The target is the regulatory protein FmdB zinc ribbon domain-containing protein, from bacteria.

Target sequence: MTTPYHLSYACTECRKSFKRHVNLMEEIPKELSCPDCGKPAINLGRHFKPPKKSDKKQWEKIKFLIDNGFRFQKIRTGSGHHETIPYPETLEEAKEFVEKNKQYAKS

Starting antibody Fv, with VH and VL each numbered sequentially: VH: QVQLQQSGPRLVRPSQTLSLTCAISGDSVTSNSINWSWIRQSPSRGLEWLGRTYYRNSWQNDYAVSVKSRITVNPDTSRNQFTLQLNSVTPEDTALYYCAREQEISFNSGSKVITYWGQGTLVTVSS VL: QSALTQPASVSGSPGQSITISCTGTSSFNLSNAEVNWYQQHPDKAPKVLLYETDFRPSGVSSRFSGSKSGNTASLTISGLQAEDQADYHCSSQLNENITVFGGGTKLTVL

Structure prediction before any mutation:
Amino acid sequence: MTTPYHLSYACTECRKSFKRHVNLMEEIPKELSCPDCGKPAINLGRHFKPPKKSDKKQWEKIKFLIDNGFRFQKIRTGSGHHETIPYPETLEEAKEFVEKNKQYAKS
Amino acid sequence: QVQLQQSGPRLVRPSQTLSLTCAISGDSVTSNSINWSWIRQSPSRGLEWLGRTYYRNSWQNDYAVSVKSRITVNPDTSRNQFTLQLNSVTPEDTALYYCAREQEISFNSGSKVITYWGQGTLVTVSS
Amino acid sequence: QSALTQPASVSGSPGQSITISCTGTSSFNLSNAEVNWYQQHPDKAPKVLLYETDFRPSGVSSRFSGSKSGNTASLTISGLQAEDQADYHCSSQLNENITVFGGGTKLTVL
Repeated sequence: MTTPYHLSYACTECRKSFKRHVNLMEEIPKELSCPDCGKPAINLGRHFKPPKKSDKKQWEKIKFLIDNGFRFQKIRTGSGHHETIPYPETLEEAKEFVEKNKQYAKS
Repeated sequence: QVQLQQSGPRLVRPSQTLSLTCAISGDSVTSNSINWSWIRQSPSRGLEWLGRTYYRNSWQNDYAVSVKSRITVNPDTSRNQFTLQLNSVTPEDTALYYCAREQEISFNSGSKVITYWGQGTLVTVSS
Repeated sequence: QSALTQPASVSGSPGQSITISCTGTSSFNLSNAEVNWYQQHPDKAPKVLLYETDFRPSGVSSRFSGSKSGNTASLTISGLQAEDQADYHCSSQLNENITVFGGGTKLTVL
């Protein structure tokens, strides 16, 4: 009996995500082709929970974060790196977040 | 089916440069979710991660603080391999050296998991 | 002087359950970090045993399980068997760039 490990891949074009069972010993893709539109779907990890498809503002926020190097990675701060910086709730907050946290952006 | 085959000298004199090569089969040194690392092991310090090279939109390196002033890890895309250079070695650098393939799990977790190890090269630093 | 502290040795009898701990230091807290575990038999390279704190790769026995509470991660081996006699190493990311290992634990099966 093995523990299942699934990663969520998000397509901001279609405003949906899908999960894939992964084999650790093979390459785990950074992105996959979206099954609906063929455009890239981005690996956002096992904890990502997609907004409703109808929530276009949340999906715009997610796209903005991804485009600026933020894929919901934990940003650990404080003594001993035990505190985390929360991700923004709105696109407007995300703009401030990206400027404030540029040093943690990933390419 | 990934295999990592190490090569390089097993005896190095103090103050010289330790150089090792890791040849990759069954994967590419440019794989965009993989990192290529060197790790060493000694009885006194256990496993010690030294550094990595990896390709994202450009080549990147991360190095352990303890060796950062002396280490270089370089890819060789034409031969599908990567190398370790450790300058100015002392007897404290005597160790079993491993190359390794690290799978990046997701940006979300930040986890880097060593999925394959080379066979190991025991390098002795002695005059 | 490892960033992660493990007991130097643990022992158990066949059929027992044992636990190996991996604790962060004042300079590194595991609360929001994932931990990987590697098993190393004598004269062999390590192999991944657990990743992301409590996930098993394909081919790893369900007798191996992982957990984390606060600053301590734990590897539990149930139904201990002779072939479990090995060194066990925990590993984590100090930050997004730096990988660290614990000092290692020698497990003896009596």

All structures and changes in binding described here are computational predictions, not experimental observations.

## Variant 1: VH position 107

The starting design is the first template. This variant puts tryptophan in place of VH Phe107, a CDR-H3 residue that rests against target Lys30, Arg71 and Lys106. In silico, its affinity is on par with the template's, so phenylalanine stays. Tryptophan still meets Arg71 and Lys106, while VH Arg56 takes over the contact with Lys30. The larger ring seems to add little.

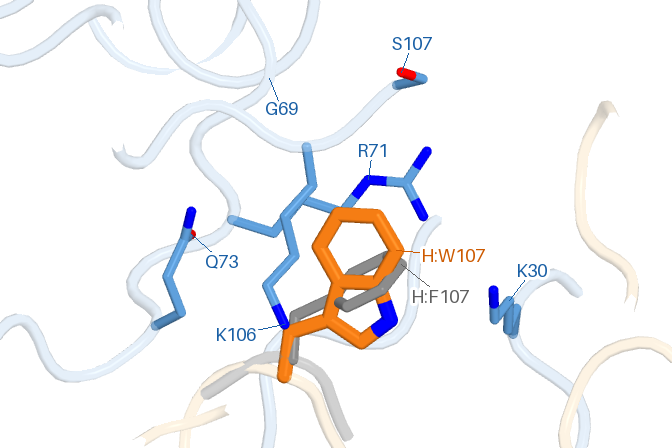
Tryptophan (orange) in place of VH Phe107 (gray), with target residues including Lys30, Arg71 and Lys106 in blue. Throughout, dashed lines are the polar contacts of just the one model drawn; the discussion ignores those that don't recur across predictions.

## Variant 2: VL positions 32 and 56

Serine goes in place of VL Asn32, which touches target Arg76 and Thr84 and hydrogen-bonds to the His82 backbone. Asparagine goes in place of VL Arg56, which grazes target Met1 and Thr2. For binding, the pair is predicted to be neutral, and neither is kept. Serine bonds through its backbone to target Lys74 and Arg76 and also bonds to the His81 backbone, apparently an even trade. Asn56 remains peripheral.

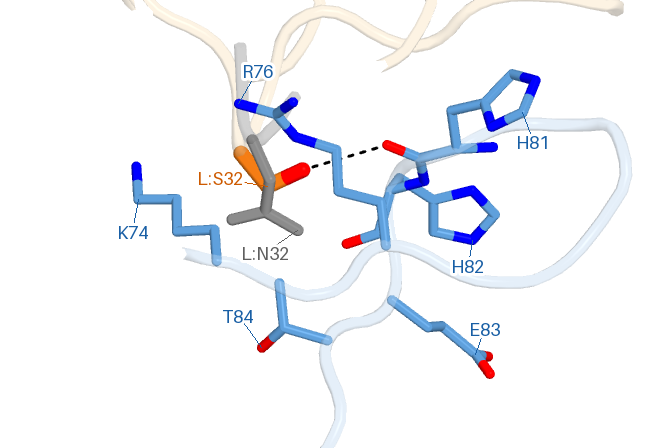
Serine in place of VL Asn32, with target Lys74, Arg76, His81, His82 and Thr84.

## Variant 3: VL position 26

This variant has aspartate in place of VL Ser26, a CDR-L1 residue just within reach of target Gly80. Predicted binding holds steady, and the template is unchanged. Aspartate only brushes target Ser79 and Gly80, neither of which offers its charge a positive partner.

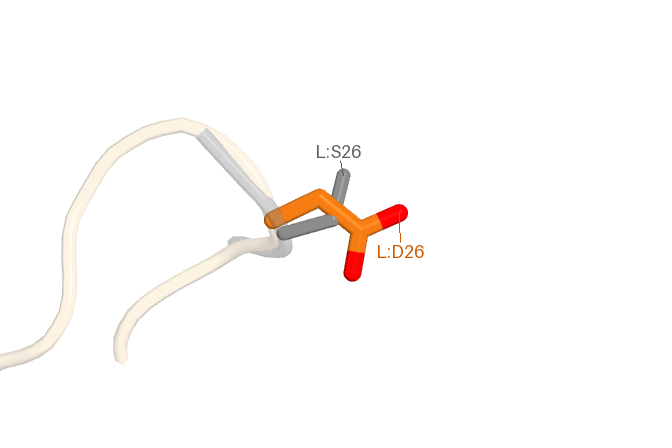
Aspartate in place of VL Ser26, with no target residue close enough to draw.

## Variant 4: VH position 103 and VL position 33

Valine goes in place of VH Gln103, which contacts target Leu24, Glu27 and Ile28 and hydrogen-bonds to the Ile28 backbone. Glutamate goes in place of VL Ala33, which hardly reaches target Arg76. The computed effect on binding is favorable, and both mutations enter the template.

From CDR-L1, Glu33 lies along Arg76 and forms a salt bridge that alanine cannot make. In CDR-H3, Val103 keeps only the Ile28 contact, while target Glu27 exchanges VH Ser33 and Ile34 for VH Ser31. The new charge pair is a plausible source of the gain, but neither mutation is tested alone.

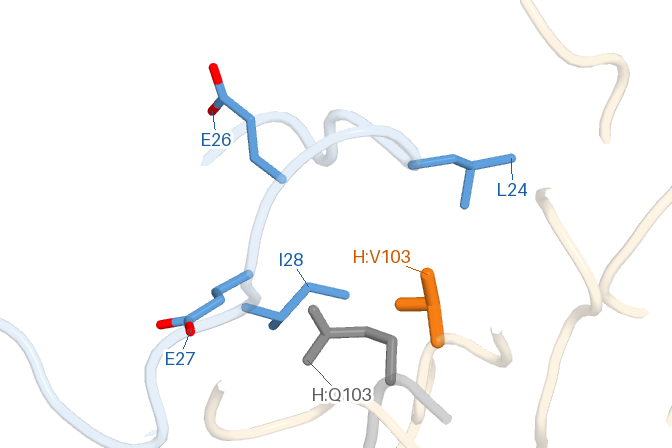
Valine in place of VH Gln103, with target Leu24, Glu26, Glu27 and Ile28.

## Variant 5: VH position 115

Here valine stands in place of VH Thr115, which sits against target Leu24 near the end of CDR-H3. The variant's modelled affinity roughly matches the template's, so threonine stays. Valine touches both Leu24 and Met25, but VH Arg101 loses its hydrogen bonds to their backbones. The added nonpolar contact and the lost bonds may cancel.

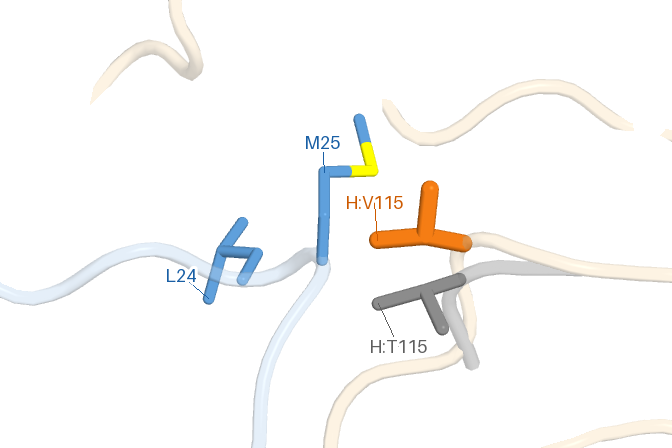
Valine in place of VH Thr115, with target Leu24 and Met25.

## Variant 6: VL positions 33 and 52

Glutamine goes in place of VL Glu33, the partner of target Arg76. Phenylalanine goes in place of VL Glu52, a CDR-L2 residue that touches and hydrogen-bonds to target Tyr5 and forms a salt bridge with Arg46. For binding, the pair is predicted to be strongly detrimental, and it is discarded.

The binder cannot be placed reliably on the target, so the new contacts are unknown. Removing the acidic partners of two target arginines is a likely cause, though each mutation's share is unclear.

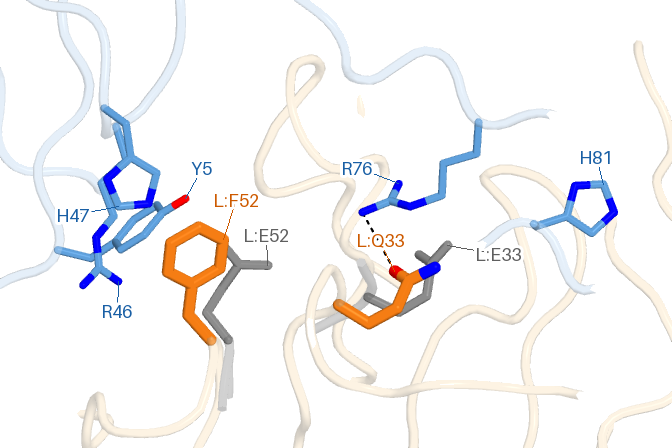
Phenylalanine in place of VL Glu52 and glutamine in place of VL Glu33, with target Tyr5, Arg46 and Arg76.

## Variant 7: VL positions 29 and 96

Arginine goes in place of both VL Asn29 and VL Glu96. Asn29 touches target His82 and shares a backbone hydrogen bond with Gly80, while Glu96, in CDR-L3, forms a salt bridge with target Lys106. Predicted binding deteriorates sharply, and the template stands.

Arg29 keeps the His82 contact but loses the backbone bond. Arg96 brings a positive charge close to target Arg76 and Lys106. Turning attraction into repulsion probably hurts, although Arg29 may contribute too.

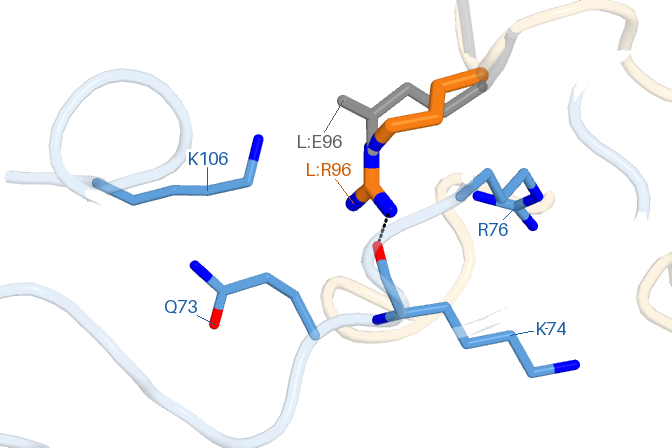
Arginine in place of VL Glu96, with target Gln73, Lys74, Arg76 and Lys106.

## Variant 8: VH positions 105 and 107

Leucine goes in place of VH Ile105, which contacts target Tyr5 and Val22, and aspartate in place of VH Phe107, which in this template contacts target Lys30. The modelled effect on binding is favorable, and both mutations are carried forward.

Leu105 lies against Tyr5 and Ile28 of the target and recovers a backbone hydrogen bond to Asn43 present in the starting design. Asp107 touches target Lys106 and forms a salt bridge with Arg71, while the VH Asn108 backbone gains a bond to target Lys74. A better-seated loop, better charge matching or both could explain the gain.

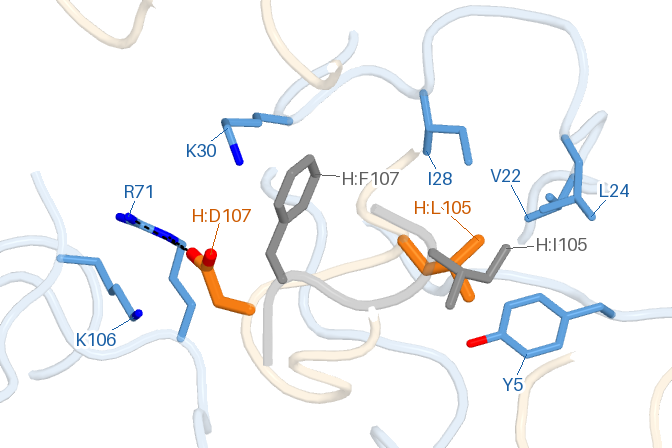
Leucine in place of VH Ile105 and aspartate in place of VH Phe107, with target Tyr5, Val22, Ile28, Lys30, Arg71 and Lys106.

## Variant 9: VH position 32 and VL position 52

Tryptophan goes in place of both VH Asn32, whose backbone bonds to target Glu27, and VL Glu52, the partner of target Tyr5 and Arg46. In silico, affinity falls far below the template's, and neither mutation is kept.

The binder shifts on the target. In CDR-H1, Trp32 meets target Pro29, Lys30 and Asn43 and bonds to the Ile28 backbone. Trp52 touches target Tyr5, Leu24 and Arg46 but lacks glutamate's hydrogen bond and salt bridge. As in variant 6, losing Glu52 is a suspect, but either bulky ring might also displace the binder.

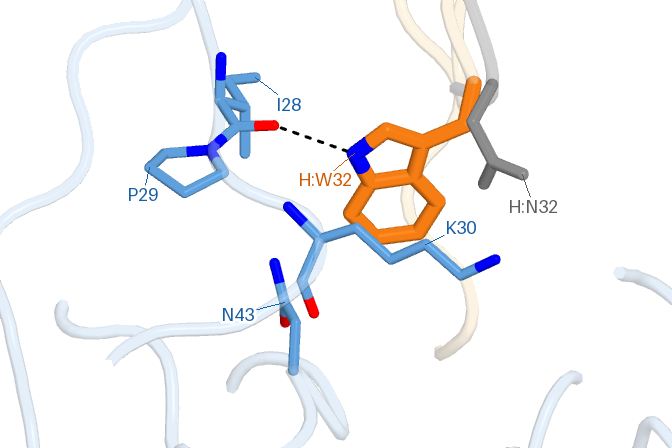
Tryptophan in place of VH Asn32, with the old binder laid onto the new pose beside target Ile28, Pro29, Lys30 and Asn43.

## Variant 10: VH position 108

This variant has glutamate in place of VH Asn108, which hydrogen-bonds to the target Phe72 backbone and, through its own backbone, to Lys74. For binding, the mutation is predicted to be beneficial, and it joins the template.

Glu108 keeps the Lys74 bond and gives up the one to Phe72. It lies against target Gly45, His47 and Phe72 and hydrogen-bonds to His47 and the Arg46 backbone. The gain belongs to this mutation alone, probably because the longer side chain carries its hydrogen-bond acceptors to new partners.

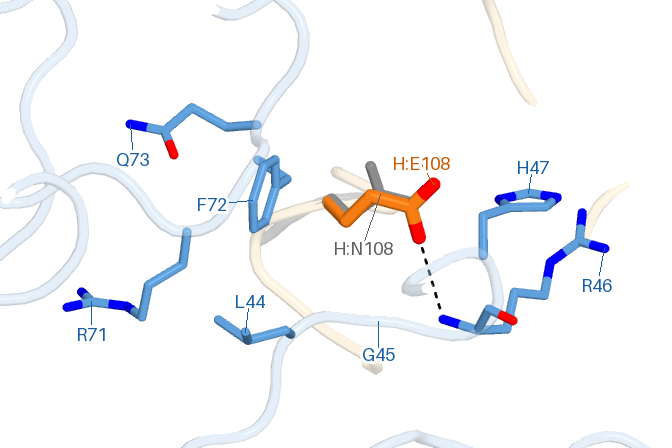
Glutamate in place of VH Asn108, with target Gly45, Arg46, His47 and Phe72.

## Variant 11: VH position 115 and VL position 56

Isoleucine goes in place of VH Thr115, now touching target Leu24 and Met25, and glutamate in place of VL Arg56, now hydrogen-bonded to target Thr2. Computed binding holds steady, so the template is retained. Isoleucine meets the same residues as threonine, and Glu56 makes no lasting contact. Unless their effects cancel, neither the extra nonpolar bulk nor the Thr2 bond seems important.

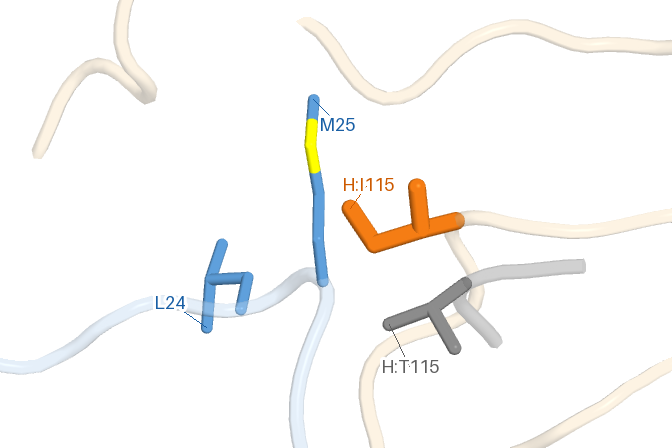
Isoleucine in place of VH Thr115, with target Leu24 and Met25.

## Variant 12: VH positions 107 and 115

Leucine goes in place of VH Asp107, which pairs with target Arg71 and touches Lys106, and valine in place of VH Thr115, beside target Leu24 and Met25. The predicted effect on binding is negligible, and neither is adopted.

Val115 keeps threonine's contacts. Leu107 loses the salt bridge but rests against Arg71 and Lys106, whose long side chains offer nonpolar surface as well as charge. The bridge therefore looks replaceable, a reason not to credit variant 8 to aspartate alone.

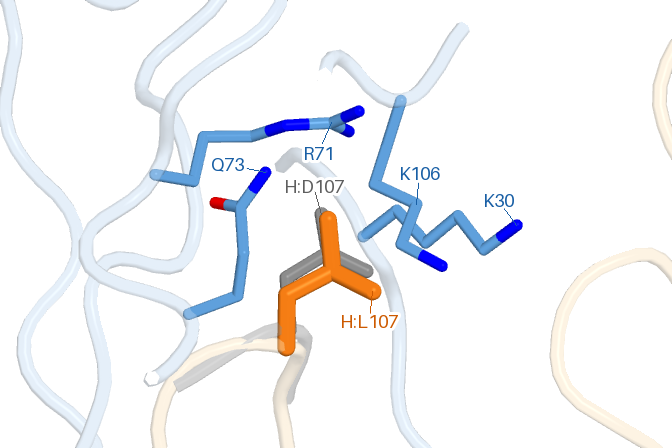
Leucine in place of VH Asp107, with target Lys30, Arg71, Gln73 and Lys106.

## Variant 13: VH positions 101 and 109

Aspartate goes in place of VH Arg101, which skims the target loop from Leu24 to Glu27, and threonine in place of VH Ser109, which grazes target Tyr5 and Lys74. In silico, affinity is level with the template's, and both are set aside.

Asp101 has no stable contact, and Thr109 only brushes target Tyr5, Arg46, His47 and Arg76. Hydrogen bonds are both gained and lost in CDR-H1 and at VH Glu108, apparently with little net effect.

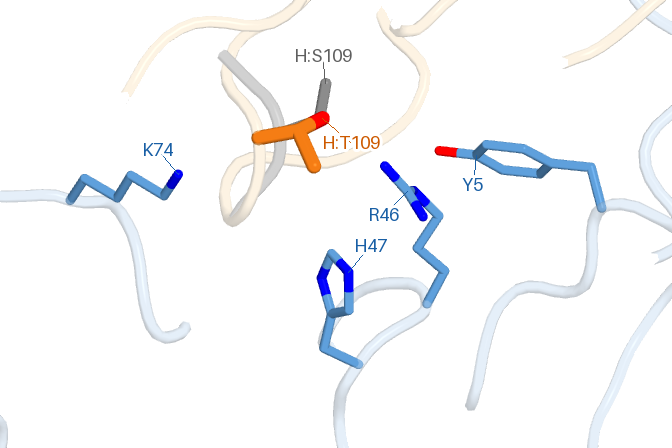
Threonine in place of VH Ser109, with target Tyr5, Arg46, His47 and Lys74.

## Variant 14: VH position 57 and VL position 28

Valine goes in place of VH Asn57 and histidine in place of VL Phe28. The old residues make only glancing contact with target Ser107 and Gly80, respectively. For binding, the pair is computed to be neutral, and the template stays. Both new residues remain at the rim, which may explain the tolerance. VL Asn32 and Asn95 lose hydrogen bonds to target His81 at no evident cost.

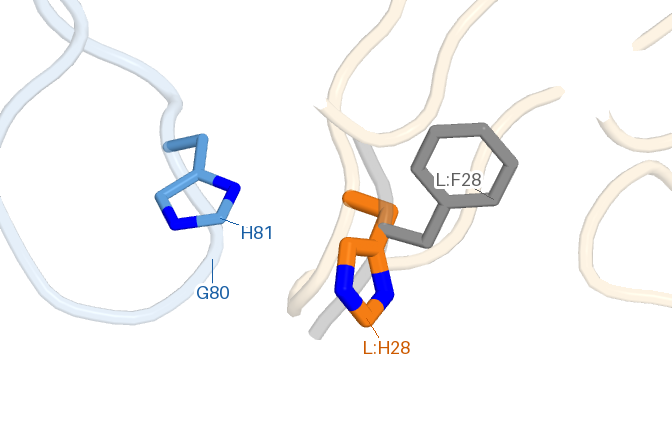
Histidine in place of VL Phe28, with target Gly80 and His81.

## Variant 15: VL position 51

This variant puts leucine in place of VL Tyr51, a framework residue lying against target Tyr5 and Leu24. Predicted binding deteriorates relative to the template, so tyrosine stays.

Leucine touches the same residues, so its own contacts do not explain the decline. Elsewhere, VL Glu52 and Asp54 gain interactions with target Arg46, while VH Glu108 loses its hold on target Gly45 and the Arg46 backbone. The broad tyrosine ring may help keep this region aligned.

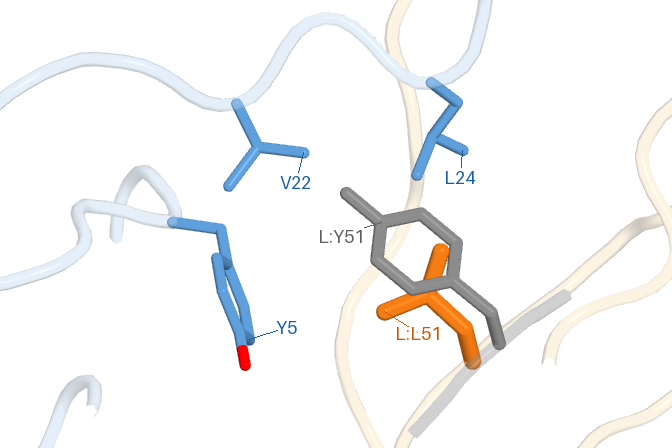
Leucine in place of VL Tyr51, with target Tyr5, Val22 and Leu24.

## What the predictions favor

The best design is variant 10, predicted to bind far better than the start, with a confidently modelled interface. It carries VH Val103, Leu105, Asp107 and Glu108, and VL Glu33.

Its sequence: VH: QVQLQQSGPRLVRPSQTLSLTCAISGDSVTSNSINWSWIRQSPSRGLEWLGRTYYRNSWQNDYAVSVKSRITVNPDTSRNQFTLQLNSVTPEDTALYYCAREVELSDESGSKVITYWGQGTLVTVSS VL: QSALTQPASVSGSPGQSITISCTGTSSFNLSNEEVNWYQQHPDKAPKVLLYETDFRPSGVSSRFSGSKSGNTASLTISGLQAEDQADYHCSSQLNENITVFGGGTKLTVL

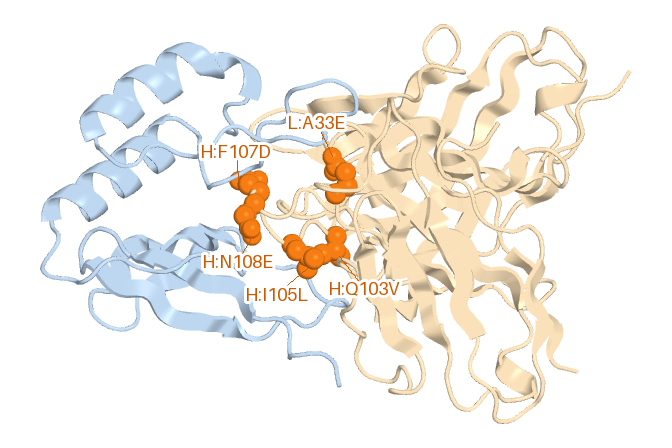
The final complex, with the target pale blue, the binder pale orange and the side chains that differ from the start as orange spheres.

The predictions favor acidic side chains facing the target's basic residues: VL Glu33 at Arg76, VL Glu34 and Glu52 at Arg46, and VL Glu96 at Lys106. Support for these comes from paired mutations or, for Glu34, the structure alone. The clearest single gain is glutamate at VH 108, which reaches target His47 and the Arg46 backbone.

Over target Tyr5, Leu24 and Ile28, they favor nonpolar and aromatic contact: tyrosine rather than leucine at VL 51, along with VH Val103 and Leu105, whose separate contributions are untested. VH 107 accepts aromatic, aliphatic or acidic side chains, VH 115 accepts threonine, valine or isoleucine, and mutations that leave a residue at the rim change little.

They disfavor the combinations that remove VL glutamates from their salt bridges. Each large predicted loss includes either an aromatic ring in place of VL Glu52 or a positive charge at VL 96, so both are best avoided.